A lysine, long and positively charged, stands at the edge of a helical face lined with aromatic and aliphatic side chains. That face is the binding site on the target, a bacterial 4-vinyl reductase (4VR) domain-containing protein, and the binder is a 71-residue minibinder. All structures and binding outcomes here are computational estimates, and none has been measured.

Target sequence: MIPSDHFVRFYNEVFKALEDKGHSHIVAYWRELGRIQSRELAARFRAGGLQACYDYWKRILKEEDCKGRLTLTEDYFEFRMDRCPSLAKVLDNDASPSPLYCDHCAGWVEPVIRSAGLHLVCDMESRSEPHCVLRVYRDQALARAYERQATLPSHPYARATAKSTKRHAAPT

Starting binder: GEDEVIEFLRENIGDEDELDEAIRIIRMGYQQLPVLPKVLAMDGDPEDNEKIVKRIERLFIRQVINHYVNN

In silico complex, binder last:
Amino acid sequence: MIPSDHFVRFYNEVFKALEDKGHSHIVAYWRELGRIQSRELAARFRAGGLQACYDYWKRILKEEDCKGRLTLTEDYFEFRMDRCPSLAKVLDNDASPSPLYCDHCAGWVEPVIRSAGLHLVCDMESRSEPHCVLRVYRDQALARAYERQATLPSHPYARATAKSTKRHAAPT
Amino acid sequence: GEDEVIEFLRENIGDEDELDEAIRIIRMGYQQLPVLPKVLAMDGDPEDNEKIVKRIERLFIRQVINHYVNN
């Protein structure tokens, strides 16, 4: 199903309003949305592992008219999104894009993947161009190694760390 | 609400394909809308939270009506 301009704008306005309330609100929204939309999906990933991830995103690639490529190996599944229709519509509309729009993908998908004992890495690459890479790993150490090499990994649940009080502290 | 918006669309959109599309979009929005007040209820003033929900609902409905009914 190709997302409509109006529904993409609906999400964008929700994310902006919840960001104004605070990070915990937008995270709660993503978790609840994922819970409702993905109840059956978590069971499928739990039962079928990386193959079930591949089968799911193969259907999405076709149904949403995404431009992308899928790879399945013994260690990981990868969806390389060459053009994301959802972000492309947000960027093409006159509405101000939420800076967190791309984080919603990892926001609802991560708890589904975690519940299956698997490990998600979502590399947004830029937030401003409609391409990204989603990987799911069997092994947490391999996932973390990939994440360290990623251009701009999504951390939708992470809050800003407390700032250091040292005079030479890193910026926020 | 949803039923009132759909009735308005039926009365004001003549083309059957456009009507079906507009109704589908409205139904998708109302399917997702209840998540918002649940999340807002975590804290904050219930009246302010209700205003946020109503503002987003009105924006969504206005976009659909403007596109399919008013031009």

At the start, the binder's second and third helices cover target Phe7, Phe10, Val14, Leu18 and Tyr29, while binder Asn49 hydrogen-bonds to the lysine, target Lys21. Every edit is made to the binder, and each round builds on, and is compared with, the best design so far.

Round 1 makes D43V in the loop between those helices, where binder Asp43 hydrogen-bonds to target His25. Once it is introduced, the predicted interaction weakens sharply, and the edit is dropped. No reliable bound arrangement emerges. Valine's side chain cannot hydrogen-bond, so this position may need a polar group.

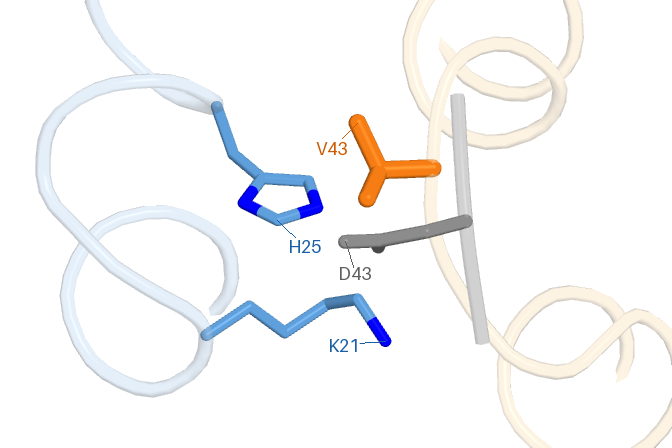
D43V near target Lys21 and His25, with the old side chain in gray, the new one in orange and target residues in blue. In every panel, a dashed line is a polar contact in that particular model; some don't hold up in repeat predictions, and the text doesn't count them.

Round 2 combines L33A, K38F and R55E. Binder Leu33 rests on target Phe10, binder Lys38 sits near the like charge of target Arg35, and binder Arg55 grazes target Ala17. Engineered into the best design so far, the set greatly loosens predicted binding and is discarded. The complex cannot be modelled with confidence. Alanine may leave Phe10 uncovered, though any of the three edits could be responsible.

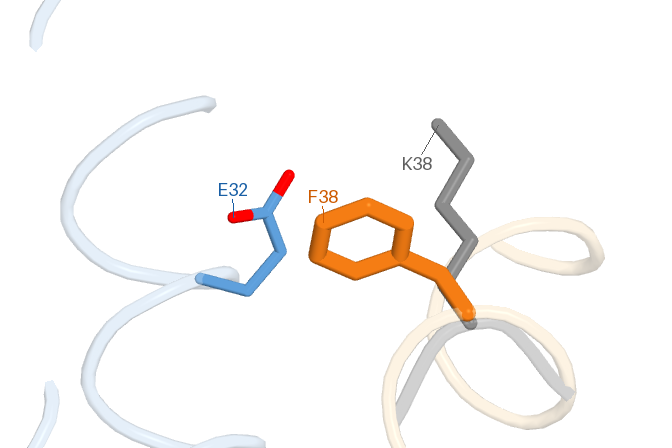
K38F beside target Glu32.

Round 3 pairs L33V with M42V, both in the second helix, where the old side chains meet target Phe10 and Ala28 respectively. The pair is strongly affinity-reducing in the prediction and is not kept. Again there is no dependable pose. Valine is shorter than either residue and less suited to a helix, so reach and helix stability may both suffer.

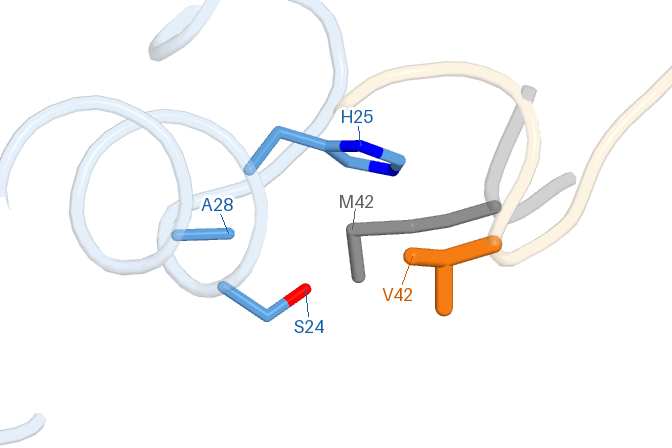
M42V with target Ser24, His25 and Ala28.

Round 4 brings M28K, G44D and Q63D. Binder Met28 lies against target Phe7, loop residue Gly44 brushes target Lys21, and binder Gln63 leans on target Arg9. Once they are in place, the modelled interaction strengthens, and all three carry forward. Binder Lys28 and Asp63 keep the old partners, while Asp44 has no lasting contact. Binder Asp43 trades its bond to target His25 for a salt bridge with Lys21, and binder Asp48 forms another. Acidic groups near the target's two basic residues plausibly help, but no single edit can be credited.

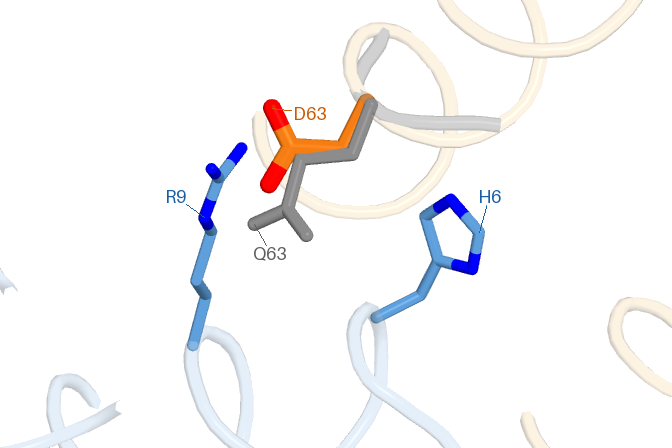
Q63D near target His6 and Arg9, with the old binder laid onto the new pose.

Round 5 tries V64M in the third helix, where the valine contacts target His6. The edit leaves predicted binding about the same and is not adopted. Methionine meets the same histidine, so its extra length seems to add little.

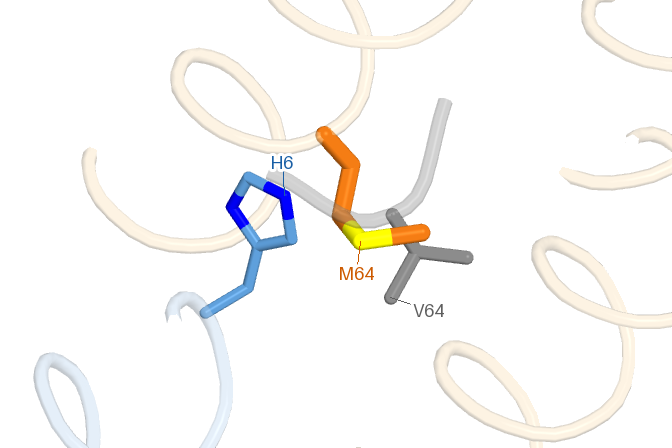
V64M next to target His6.

Round 6 joins Q32L and D43S. Binder Gln32 only skims target Phe7, Tyr11 and Leu33, and binder Asp43 holds its salt bridge to target Lys21. The pair is predicted to enhance affinity, and both edits stay. Binder Leu32 now packs against Phe7, while Ser43 lightly touches target Lys21 and His25. Leucine probably suits the aromatic patch better than an amide does, and serine, unlike the earlier valine, keeps the loop polar. Their separate effects are unknown.

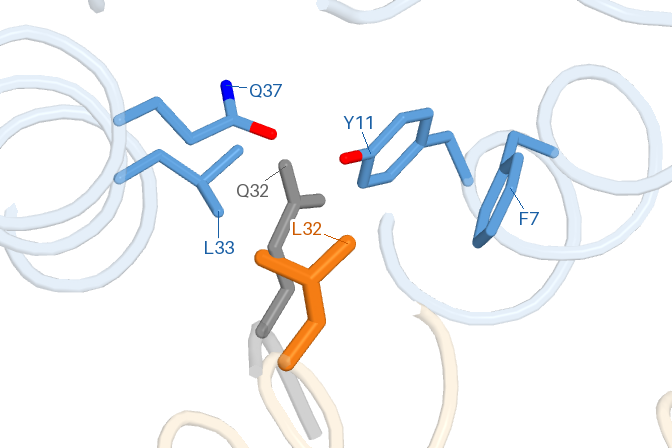
Q32L among target Phe7, Tyr11, Leu33 and Gln37.

Round 7 makes L40T and I56L. Binder Leu40 covers target Leu18 and Lys21, and binder Ile56 covers target Phe10 and Val14. With both introduced, the computed interaction weakens greatly, and they are rejected. No convincing complex forms in the model. Threonine takes away nonpolar bulk and leucine shifts a branch point, either of which could spoil a close fit.

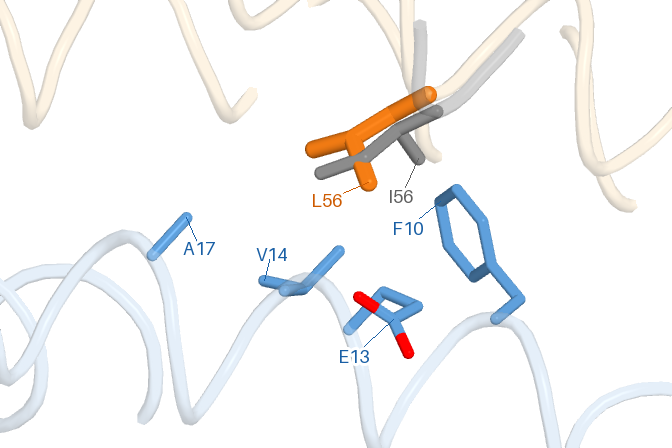
I56L facing target Phe10, Glu13, Val14 and Ala17.

Round 8 tests Q31E at a second-helix position with no consistent target contact. The edit roughly preserves predicted binding and is left behind. The glutamate just reaches target Ile36, and its charge apparently finds no useful partner.

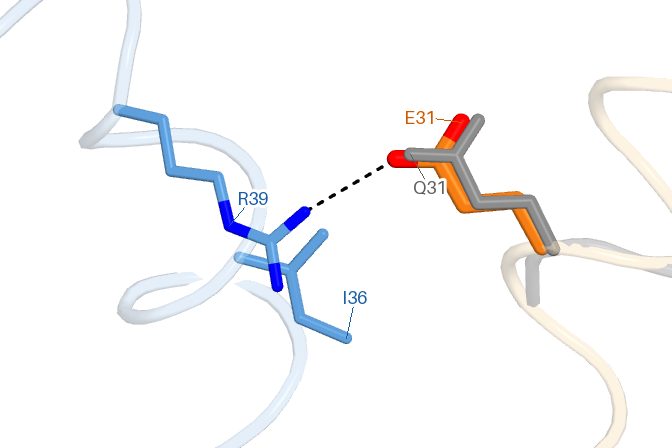
Q31E near target Ile36 and Arg39.

Round 9 introduces L36F where the binder's leucine nestles against target Val14 and Leu18. The variant is expected to reduce affinity severely and is dropped. It yields no trustworthy pose. Both residues are hydrophobic, so the likely trouble is shape, with a rigid ring crowding a space that fits leucine.

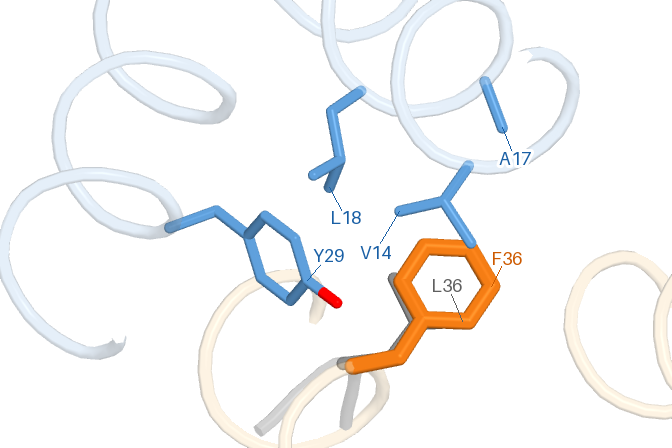
L36F amid target Val14, Ala17, Leu18 and Tyr29.

Round 10 combines L59W and D63Q in the third helix. Binder Leu59 lies on target Glu13, and binder Asp63 by now forms a salt bridge with target Arg9. Once these are introduced, the predicted interaction weakens, so neither is kept. The tryptophan spans Arg9 and Glu13, while the glutamine merely brushes target His6 and Arg9. Losing the charge pair may be the cost, though the bulky ring could also contribute.

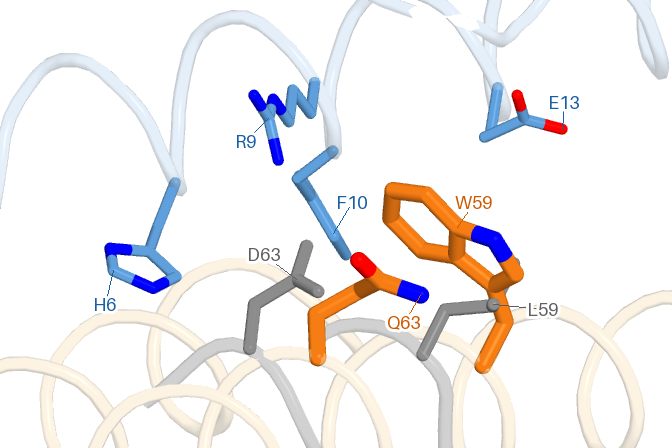
D63Q and L59W with target His6, Arg9, Phe10 and Glu13.

Round 11 pairs L40Q with Y68N. Binder Leu40 sits on target Leu18 and Lys21, and binder Tyr68 grazes target His6. Together the edits loosen modelled binding drastically and are discarded. The binder cannot be placed reliably. This is a second polar replacement of Leu40 to fare badly, which suggests a need for hydrophobic cover there, although both came with another edit.

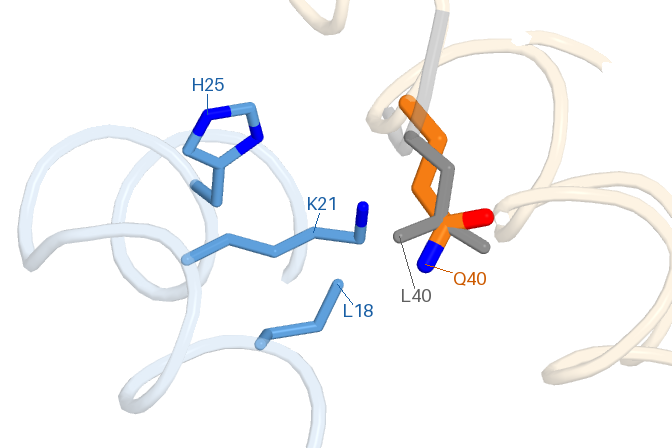
L40Q near target Leu18, Lys21 and His25.

Round 12 makes G29F and M42F. Binder Gly29 scarcely reaches target Phe7, while binder Met42 lies across target Ser24, His25 and Ala28. The pair is about affinity-neutral in the prediction and is not adopted. Binder Phe29 meets target Phe7 and Phe10, Phe42 keeps His25 and Ala28, and binder Phe60 gains target His6. Meanwhile binder Leu33, Lys38 and Val39 lose their packing on target Phe10, Glu32 and His25 respectively. The rings appear to trade one set of contacts for another.

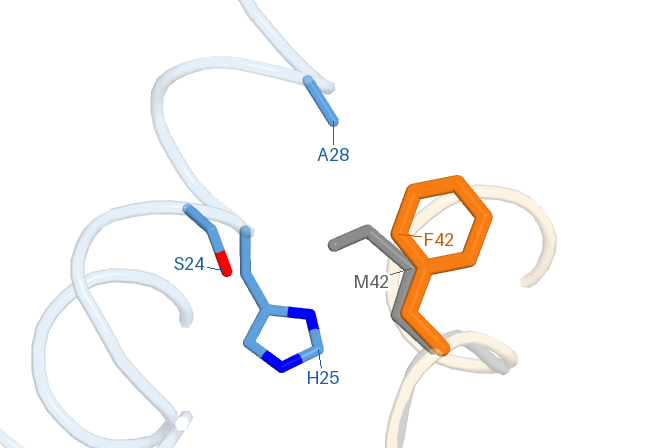
M42F over target Ser24, His25 and Ala28.

Round 13 tries V39N, at a binder valine tucked against target His25, Ala28 and Tyr29. Once it is introduced, the predicted interaction becomes far weaker, and the valine stays. No credible pose remains. Burying an amide here probably costs it hydrogen bonds to water that the target does not replace.

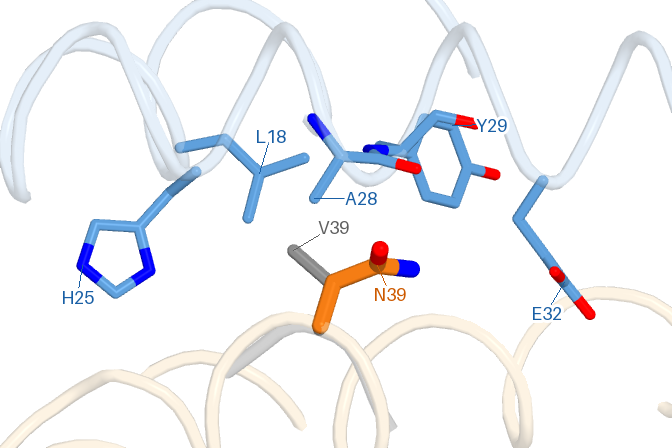
V39N surrounded by target Leu18, His25, Ala28, Tyr29 and Glu32.

Round 14 makes N49K in the third helix, where the asparagine hydrogen-bonds to target Lys21. The edit loosens computed binding by a wide margin and is rejected. The new lysine has no stable target contact. Binder Gln31 and Leu32 pick up target Ile36 and Phe10, and binder Asp63 stops packing on target Arg9. The likely cause is the lost hydrogen bond, compounded by a positive charge near Lys21.

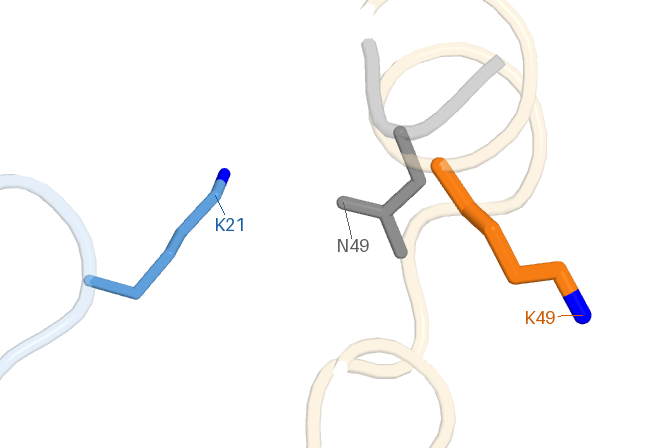
N49K and target Lys21.

Round 15 tests P37A, at a second-helix proline that makes no regular contact with the target. The variant is predicted to enhance affinity and carries forward. Alanine stays clear of the target too. Binder Leu32 gains target Phe10 and binder Asp63 loses its packing on target Arg9, but both shifts also accompany N49K, so contacts do not explain the gain. Restoring a backbone hydrogen bond may steady the helix that carries much of the interface.

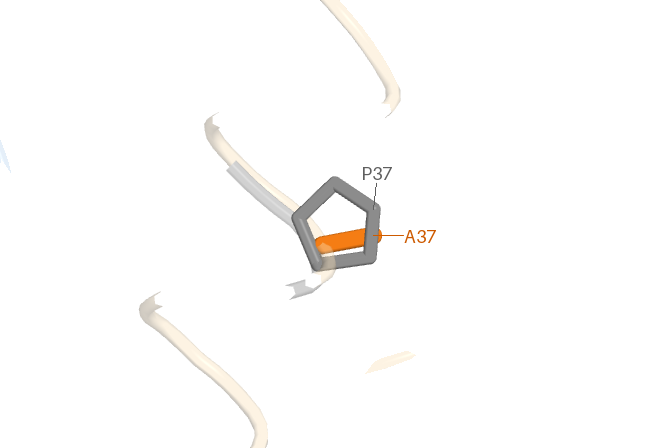
P37A, with no target residue close enough to be drawn.

Round 16 combines L36W, M42Y and I56W. Binder Leu36 touches target Val14 and Leu18, binder Met42 touches target Ser24, His25 and Ala28, and binder Ile56 touches target Phe10, Glu13 and Val14. With all three introduced, the modelled interaction weakens greatly, and the set is dropped. No pose can be trusted. The rings probably overfill the interface, in keeping with L36F.

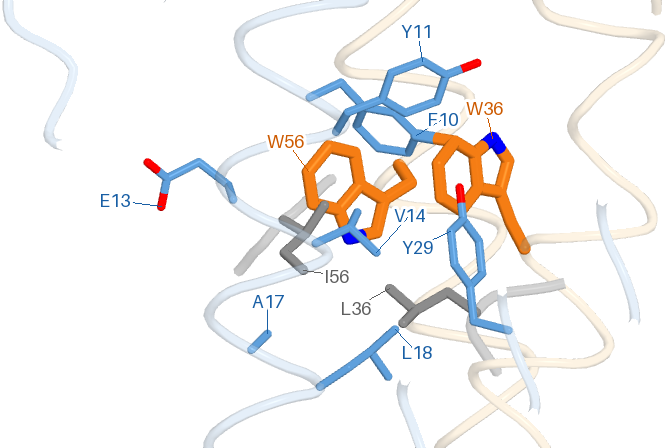
L36W and I56W against target Phe10, Tyr11, Glu13, Val14, Ala17, Leu18 and Tyr29.

Round 17 pairs L32I with R55Y. Binder Leu32 contacts target Phe7, Phe10 and Tyr11, while binder Arg55 skims target Glu13 and Ala17. The edits loosen predicted binding and are not kept. Isoleucine retains all three partners and adds target Tyr29, the new tyrosine only grazes Glu13, and binder Asp63 gains target His6. These contacts do not account for the decline, which might reflect isoleucine's poorer fit to a helix or the loss of a positive charge near Glu13.

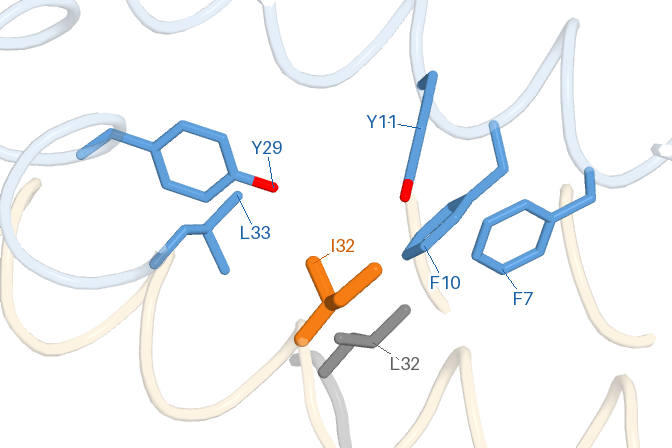
L32I among target Phe7, Phe10, Tyr11, Tyr29 and Leu33.

Round 18 makes N49S and V64M. Binder Asn49 hydrogen-bonds to target Lys21, and binder Val64 by now has no persistent target contact. The pair is predicted to reduce affinity and is discarded. Methionine reaches target His6, but serine loses touch with Lys21. V64M alone was neutral in an earlier design, so the missing hydrogen bond is the likelier cause, as with N49K.

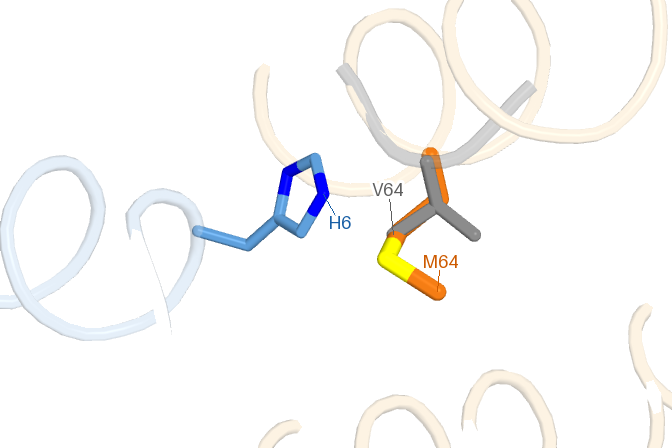
V64M beside target His6.

The best design overall comes from round 15 and carries M28K, Q32L, P37A, D43S, G44D and Q63D. It is predicted to bind far better than the start, with a confidently modelled interface.

Final binder: GEDEVIEFLRENIGDEDELDEAIRIIRKGYQLLPVLAKVLAMSDDPEDNEKIVKRIERLFIRDVINHYVNN

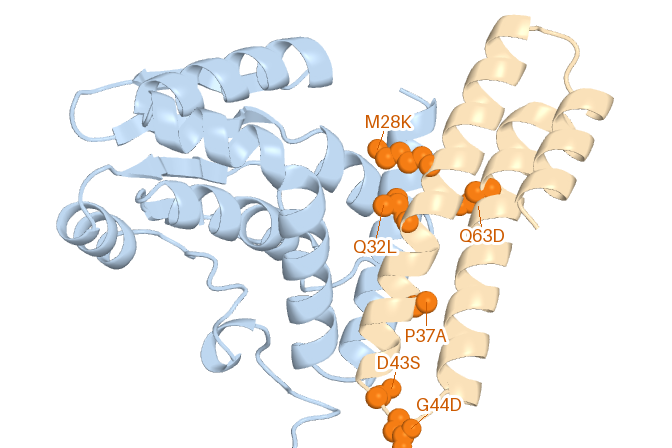
The whole final complex, with the target in pale blue, the binder in pale orange and side chains that differ from the start as orange spheres.

Against this target, the predictions favor a close-fitting, mostly aliphatic core. Binder Leu32, Leu33, Ile56 and Phe60 cover the aromatic patch around target Phe10, and binder Leu36, Val39 and Leu40 cover the stretch from target Val14 to Tyr29. The evidence is clearest for leucine at binder position 36 and valine at 39, where single edits give large predicted losses.

At the rim, the predictions favor polar partners for target Lys21. In the final model it hydrogen-bonds to binder Asn49 and Ser43 and forms a salt bridge with binder Asp48, while binder Lys38 pairs with target Glu32. Alanine is preferred to proline at binder position 37, and the edits tried alone at 31 and 64 make little difference. The changes to avoid are a ring at binder position 36, a polar side chain at 39 and probably 40, valine at 43 and a positive charge at 49. Shortening binder Leu33 also looks risky, although it is only tested alongside other edits.